# Side-chain swaps in a nanobody against a POTRA domain-containing protein

The target is a POTRA domain-containing protein from Peribacillus, possibly a single domain of it: MNINLEVTLLVNETQVLQKGVFPVNNSRFKENPNKEVALVTSEWIKQLRKKSGFFYEAQIVKVSYDNNEITDIIMESMFFRS

The starting binder was a 122-residue nanobody (VHH): QVQLQESGGGLVQAGGSLRLSCAKSGRTSSINVMGWFRQAPGKEREFVAAINLIGGRTNYADSVKGRFTILRDKGMNTAYLQMNSLEPEDTAVYYCAADWVRGSDDDDWDFWGQGTQVTVSS

Backbone model:
Amino acid sequence: MNINLEVTLLVNETQVLQKGVFPVNNSRFKENPNKEVALVTSEWIKQLRKKSGFFYEAQIVKVSYDNNEITDIIMESMFFRS
Amino acid sequence: QVQLQESGGGLVQAGGSLRLSCAKSGRTSSINVMGWFRQAPGKEREFVAAINLIGGRTNYADSVKGRFTILRDKGMNTAYLQMNSLEPEDTAVYYCAADWVRGSDDDDWDFWGQGTQVTVSS
């Protein structure tokens, strides 16, 4: 299944909204949706940084998927135990 | 363009304490997570502790819980590792690590320091 991600970034005192549609692994999403969304979001933000030096200094302000704000959840979930 | 500099390592007696520091410099405004790993002779590098610079949330390896504390300064440029009740098994090179968006207990982090030696004698 796919999710609609929206990330608000702070770059040089300006907020910039980035939007994308991303596939999630159905089994992982069913088992732990917060972990799966956090992994997809983390990879996307790393790709944004790689594509543009503009995003190199960006700070995450807000994250939502399918109109669910998950900023605190994502920031917490970015500490993954293997 | 991002540099991490560790300090505070050295020789200490078992039961003693040390505080490690890691200062980040360069283009660091996007760094959101800092942490510590360690590598003992003949062993794989292992996770010690991490802190999210935004919310201050911490994570620790089981082997150091209750003995080590990771802290950050208000400027978010420096992370500290307060190590108490040190044991000979804590002897290792300690590496500072940093990441733009996430941290984990694996070693897939974006930036690494050069390491500082901690030696705990019995």

The target site spans helical residues from A38 to R49, the stretch from Y56 to I60, helical residues from D72 to E76, and the C-terminal tail from S77 to S82. Numbering is sequential along each chain and follows no antibody scheme.

All structures and outcomes here are in silico predictions, with binding judged by a model's interface score and never measured. Each round made its swaps on the best design so far, called the baseline.

## Round 1: S30H/I54R

Swapping S30H in CDR1 and I54R in CDR2 improved predicted binding, and both were kept. The starting nanobody could not be placed reliably on the target. Now H30 rested against target E57, and R54 against target M75 and E76. A positive arginine plausibly suits that acidic neighborhood, but neither swap can be credited alone.

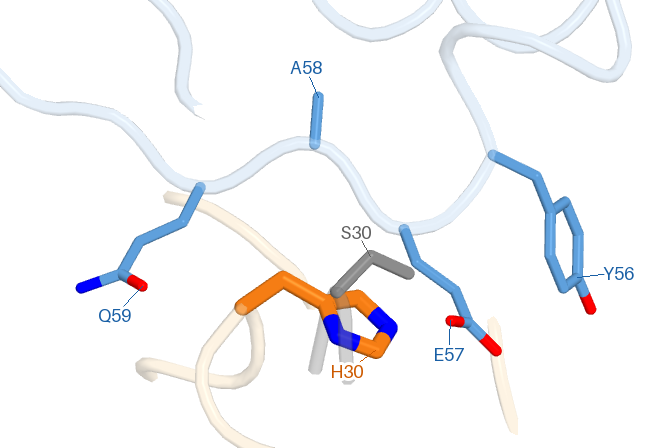
S30H near target Y56, E57, A58 and Q59, with the old side chain gray, the new one orange and target residues blue. The close-ups each come from a single predicted structure, whose polar contacts are dashed; the text follows the consensus of the predictions, so the two can differ.

## Round 2: I51F/N59W

The CDR2 pair I51F/N59W ranked about level with the baseline and was not adopted. I51 had grazed target M78, while F51 made no lasting contact. N59 had lain against target F80, and the larger W59 covered S77 and M78 as well. Binder N52 lost its hydrogen bond to the backbone of target S77, so gains and losses may have cancelled.

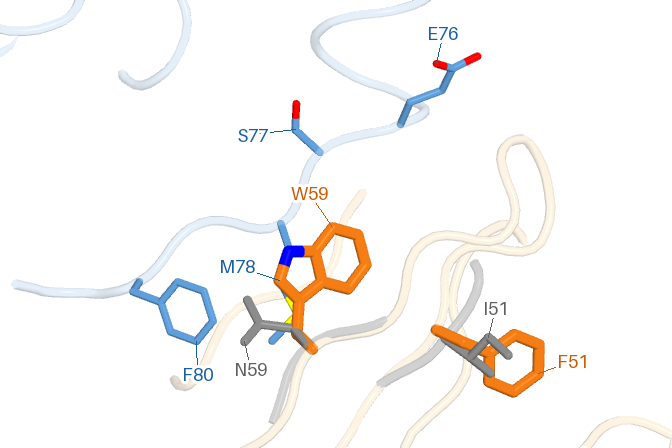
I51F/N59W near target S77, M78 and F80, with the old binder laid onto the new pose.

## Round 3: R102L

R102L in CDR3 outperformed the baseline in silico and replaced it. Arginine had bonded to target S42 and E43, but sat close to the like charge of K46. Leucine nestled among target A38, L39, S42, F79 and R81, and its backbone hydrogen-bonded to R81. Binder D99 and G103 also engaged that arginine. A largely nonpolar patch was probably better served by leucine, with the repulsion removed too.

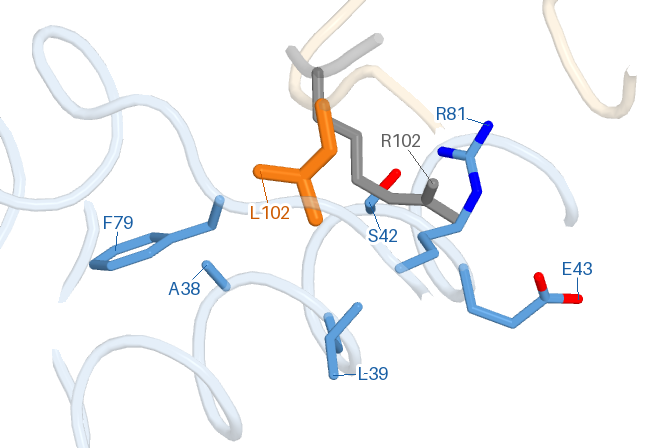
R102L among target A38, L39, S42, E43, F79 and R81.

## Round 4: D110E

With D110E in CDR3, the design ranked higher and became the baseline. Aspartate had formed salt bridges with target K46 and R49, whereas glutamate paired only with R49. The extra methylene may allow better geometry, but the contacts alone do not explain the gain.

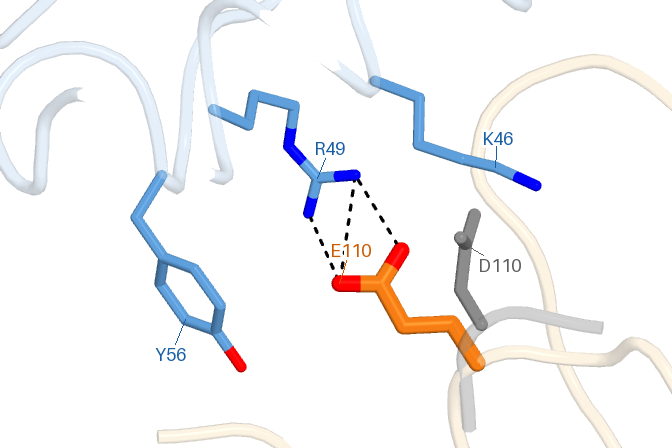
D110E beside target K46, R49 and Y56.

## Round 5: V101L

V101L, also in CDR3, was superior by the score and was carried forward. Valine had touched target S42, and the longer leucine also reached I60, I74 and M75. Binder W100 gained contact with target R49. Leucine seems to have filled hydrophobic space that valine left open.

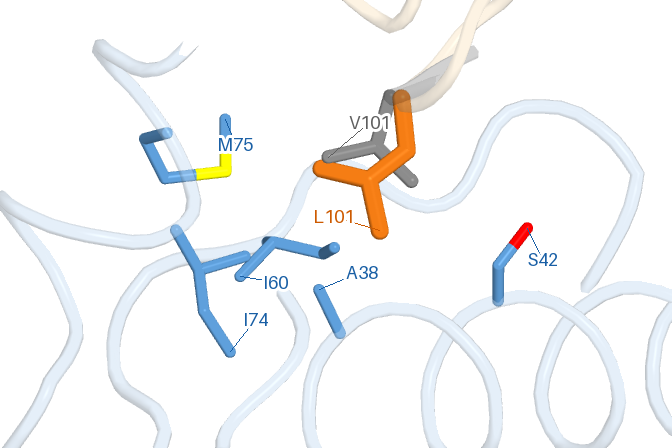
V101L among target A38, S42, I60, I74 and M75.

## Round 6: N52Q/S104W

Combining N52Q in CDR2 with S104W in CDR3 sharply reduced predicted binding, so the baseline stood. N52 had hydrogen-bonded to the target backbone at M75 and S77, but Q52 kept only the M75 bond. S104 had skimmed the target's tail, whereas W104 lay against target L39. Binder N32 also lost its bond to M75. Either larger side chain could have disturbed the fit.

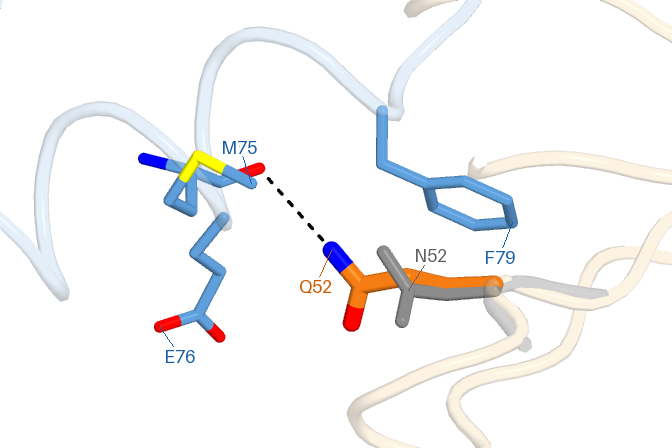
N52Q near target M75, E76 and F79, with the old binder laid onto the new pose.

## Round 7: D105S/F111Y

The CDR3 swaps D105S/F111Y improved predicted binding, and both joined the baseline. Serine kept the aspartate's contact with target F80 and hydrogen-bonded to the backbone of S82, while binder D106 gained a bond to S82. F111 had only brushed target Y56, but tyrosine's hydroxyl allowed a hydrogen bond to it. Either end of the loop could account for the gain.

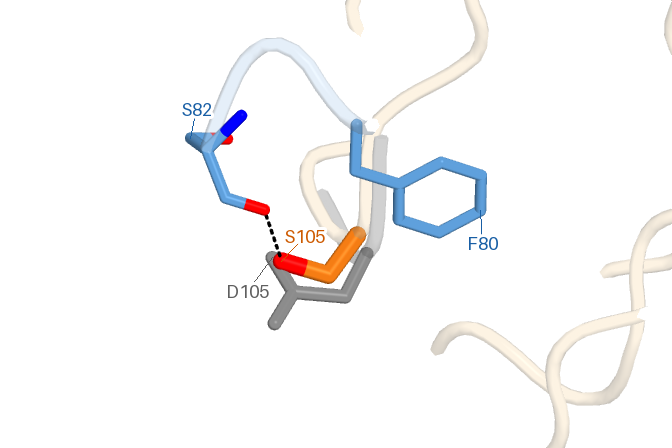
D105S beside target F80 and S82.

## Round 8: L101F/Y111R

L101F/Y111R in CDR3 underperformed in silico and was dropped. Compared with leucine, F101 gained target T41 but lost I74. R111 gave up the tyrosine's hydrogen bond and scarcely reached target Y56. The flat ring may have fitted the hydrophobic patch less well, though the lost bond could equally be responsible.

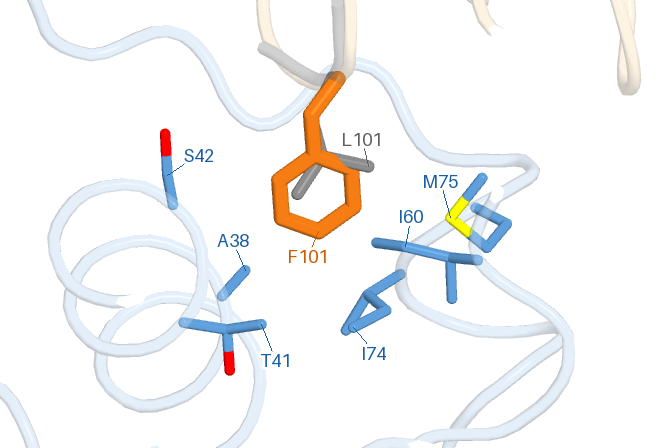
L101F among target T41, S42, I60, I74 and M75.

## Round 9: E110Y

The CDR3 swap E110Y ranked far lower and was discarded. Glutamate had held a salt bridge with target R49 and, by this stage, a hydrogen bond with Y56. Tyrosine merely leaned on both. Binder residues 104 to 106 also lost their bonds to target S82, suggesting that the acid had helped position the whole loop.

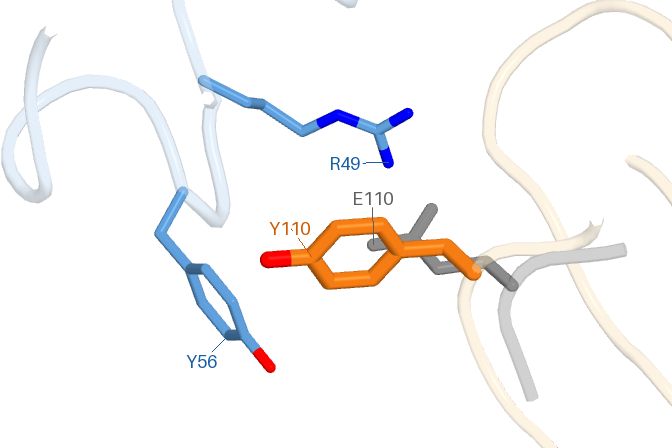
E110Y beside target R49 and Y56.

## Round 10: D106K

Predicted binding fell steeply with D106K in CDR3, and aspartate stayed. It had hydrogen-bonded to target S82, whereas lysine lay against F80. Binder A50, N52 and R57 all lost contacts with the tail. A positive charge may be unwelcome near target R81, although no direct repulsion appeared.

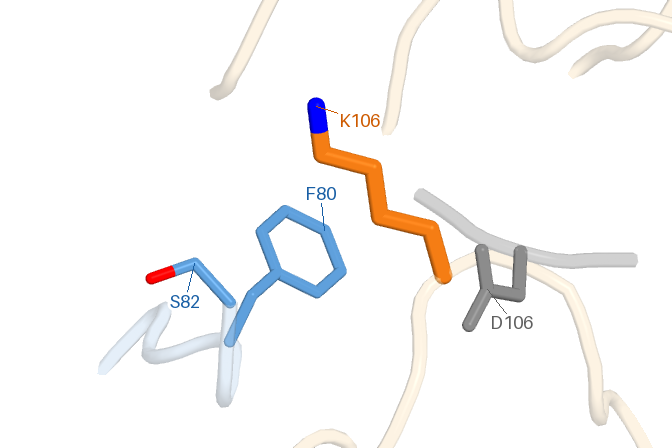
D106K beside target F80 and S82.

## Round 11: S29V/T58H

S29V in CDR1, together with T58H in CDR2, was inferior by the score and was not kept. Serine had rested against target Q59, which valine hardly reached. Binder position 58 stayed at the fringe of target M78 with either side chain. Binder D106 lost its bond to target S82, but these small changes explain the decline only weakly.

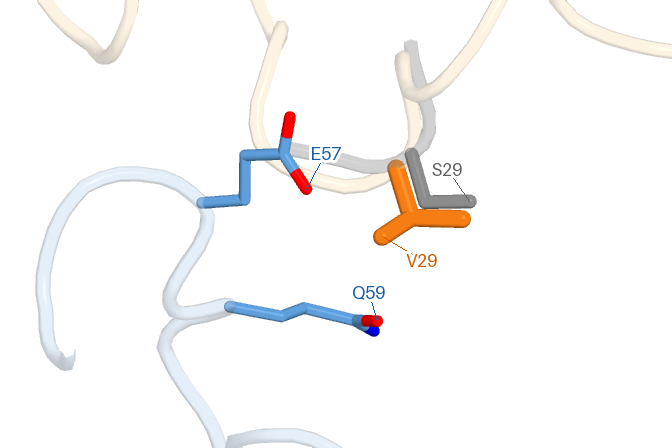
S29V near target E57 and Q59.

## Round 12: H30G/L102S

Pairing H30G in CDR1 with L102S in CDR3 greatly reduced predicted binding, leaving the baseline in place. Glycine lost the histidine's contact with target E57. Serine touched target M78 and bonded to the backbone of F79, but abandoned leucine's contacts with L39, S42 and R81. Binder W100 lost its bond to the backbone of target A58. Both swaps removed bulk, and the loss of nonpolar surface at 102 is one likely cost.

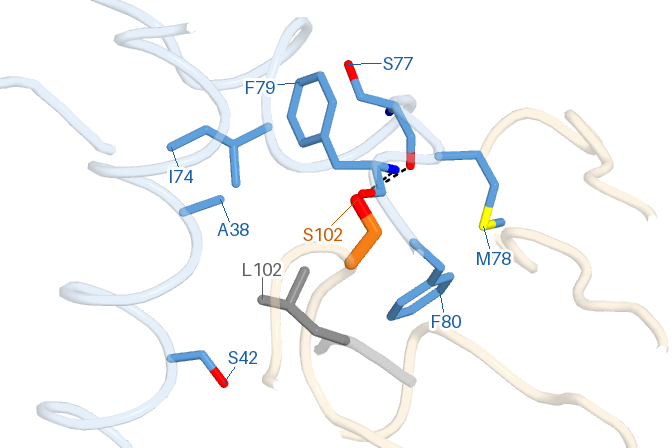
L102S near target S42, M78 and F79.

## Round 13: W109F

W109F in CDR3 underperformed by a wide margin in silico and was set aside. Tryptophan had made only glancing contact with target F80 and R81, and phenylalanine made none that persisted. Yet binder G103, S104 and S105 all lost contacts with the tail. W109 may therefore brace the loop, which would let a residue matter while hardly meeting the target.

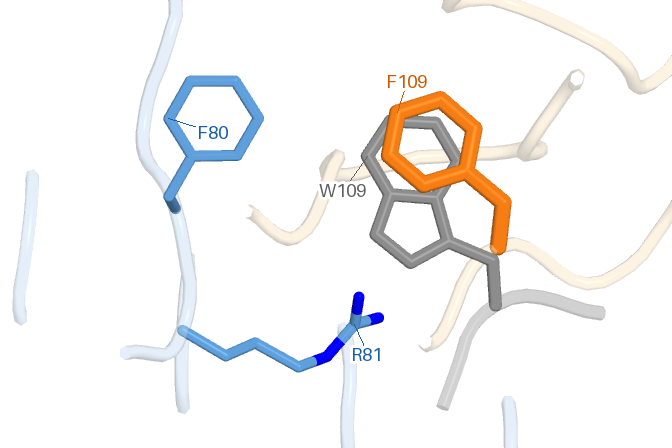
W109F near target F80 and R81.

## Round 14: D99T/L102V

The design carrying D99T/L102V in CDR3 ranked much lower and was not adopted. Neutral threonine lost the aspartate's salt bridge with target R81. Valine gave up leucine's nonpolar contacts, making only a backbone hydrogen bond to target S77. Binder F47 and A50 also parted from target F80. This round could not apportion the loss between the swaps.

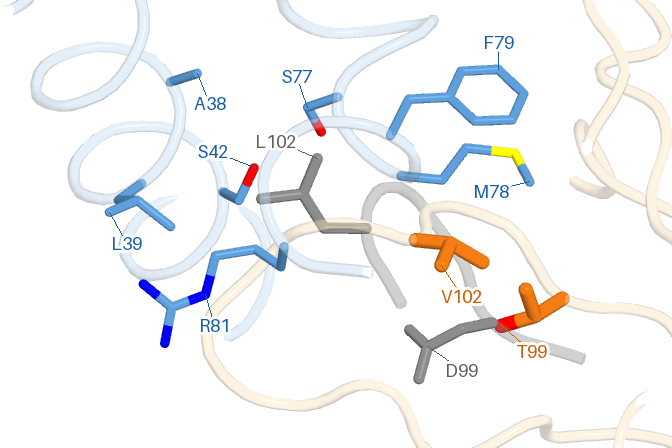
D99T/L102V near target L39, S42, S77, F79 and R81.

## Round 15: H30F/L102Y

Predicted binding was essentially unchanged by H30F in CDR1 with L102Y in CDR3, and the baseline was retained. F30 kept the contact with target E57 and added Y56. Y102 still met target L39 and F79, spread to A38, I74, S77 and M78, and hydrogen-bonded to the backbone of I74. However, it left target R81, as did binder D99, which paired with K46 instead. A large aromatic seems tolerable at 102, at least alongside F30.

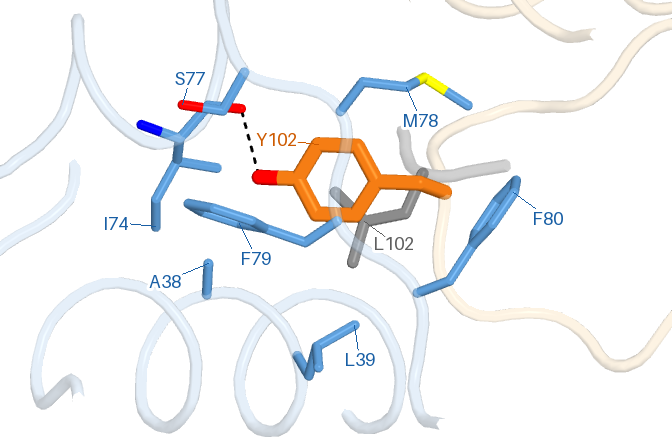
L102Y among target A38, L39, I74, S77, M78 and F79.

## Round 16: S104T

S104T in CDR3 was far inferior by the score, so serine remained. Its hydrogen bond to target S82 disappeared, and threonine only skimmed F80. Binder L102 lost its bond to target R81, and S105 and D106 lost theirs to S82. Threonine keeps the hydroxyl, so its added methyl probably crowded or reshaped this part of the loop.

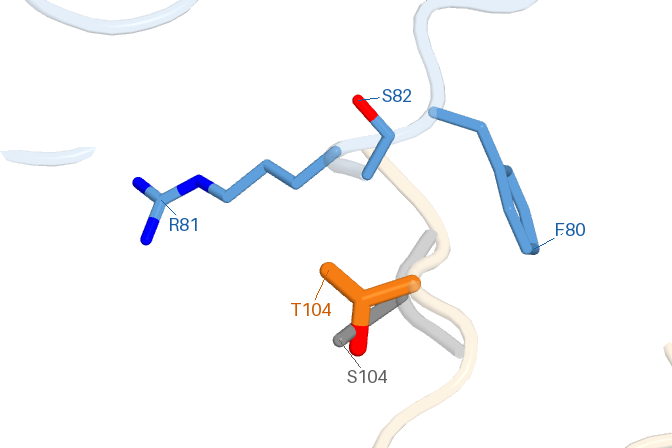
S104T beside target F80, R81 and S82.

## Round 17: L102V

On its own, the CDR3 swap L102V strongly reduced predicted binding and was not kept. Valine still touched target L39, S42 and F79, but lost leucine's contact and backbone bond with R81. Binder D99, S104 and S105 also lost their bonds to the tail. Hydrophobicity alone thus seems insufficient, with length or branching also important. This swap could account for the drop in round 14 without D99T.

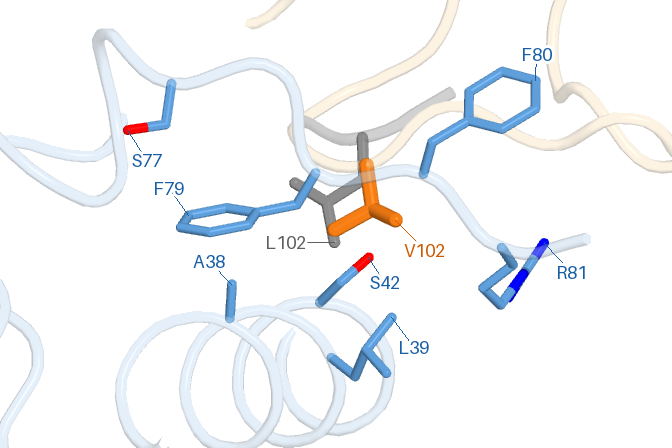
L102V among target A38, L39, S42, F79 and R81.

## Round 18: N52L/R54S

The CDR2 pair N52L/R54S ranked far below the baseline and was dropped. N52 had bonded to the target backbone at M75 and S77, and R54 had by now formed salt bridges with target D72 and E76. Leucine's side chain cannot hydrogen-bond, and serine carries no charge. The variant could not be placed reliably, so its contacts are unknown.

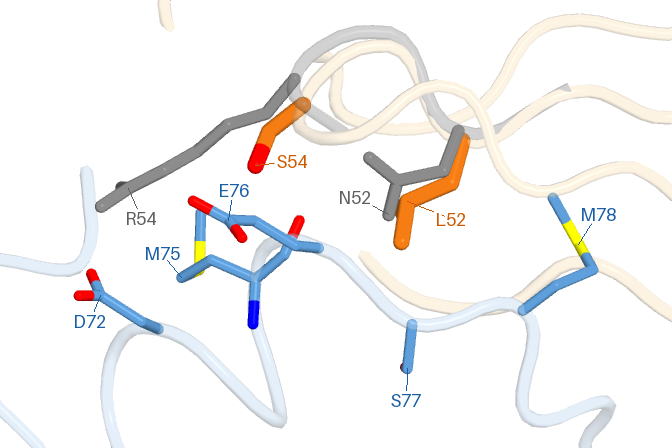
N52L/R54S near target D72, M75, E76 and S77, with the variant laid onto the earlier design's pose.

## The best design

The best design came from round 7 and carried S30H/I54R/V101L/R102L/D105S/D110E/F111Y. It ranked far above the start, with a confidently predicted interface.

Final sequence: QVQLQESGGGLVQAGGSLRLSCAKSGRTSHINVMGWFRQAPGKEREFVAAINLRGGRTNYADSVKGRFTILRDKGMNTAYLQMNSLEPEDTAVYYCAADWLLGSSDDDWEYWGQGTQVTVSS

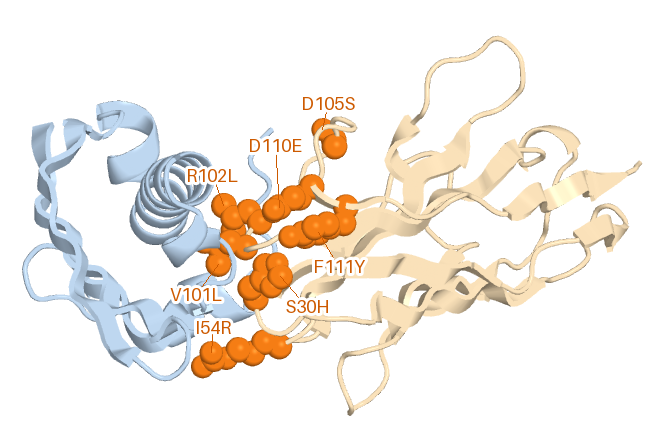
The whole final complex, with the target pale blue, the binder pale orange and side chains that differ from the start as orange spheres.

## What the target wants from a binder

The predictions favor a hydrophobic center in CDR3. Binder W100 lies against target I45, R49 and I60, while leucine at 101 reaches I60, I74 and M75, and leucine at 102 meets L39 and F79. Valine was inferior at both leucine positions, as was arginine at 102.

They also favor a close polar fit to the target's tail. Binder D99, G103 and D108 engage R81, while S104, S105 and D106 bond to S82, perhaps supported by W109.

Around this center, the preferred design matches charges and hydrogen bonds. Binder E110 pairs with target R49, and Y111 bonds to Y56. Binder R54 faces target D72 and E76, N52 holds the nearby backbone, and H30 rests against E57, although the support for these three and Y111 comes from paired swaps.

The predictions argue against added bulk at binder position 104, lysine at 106, a smaller ring at 109, tyrosine in place of the acid at 110, and removing the asparagine at 52 and the arginine at 54 together.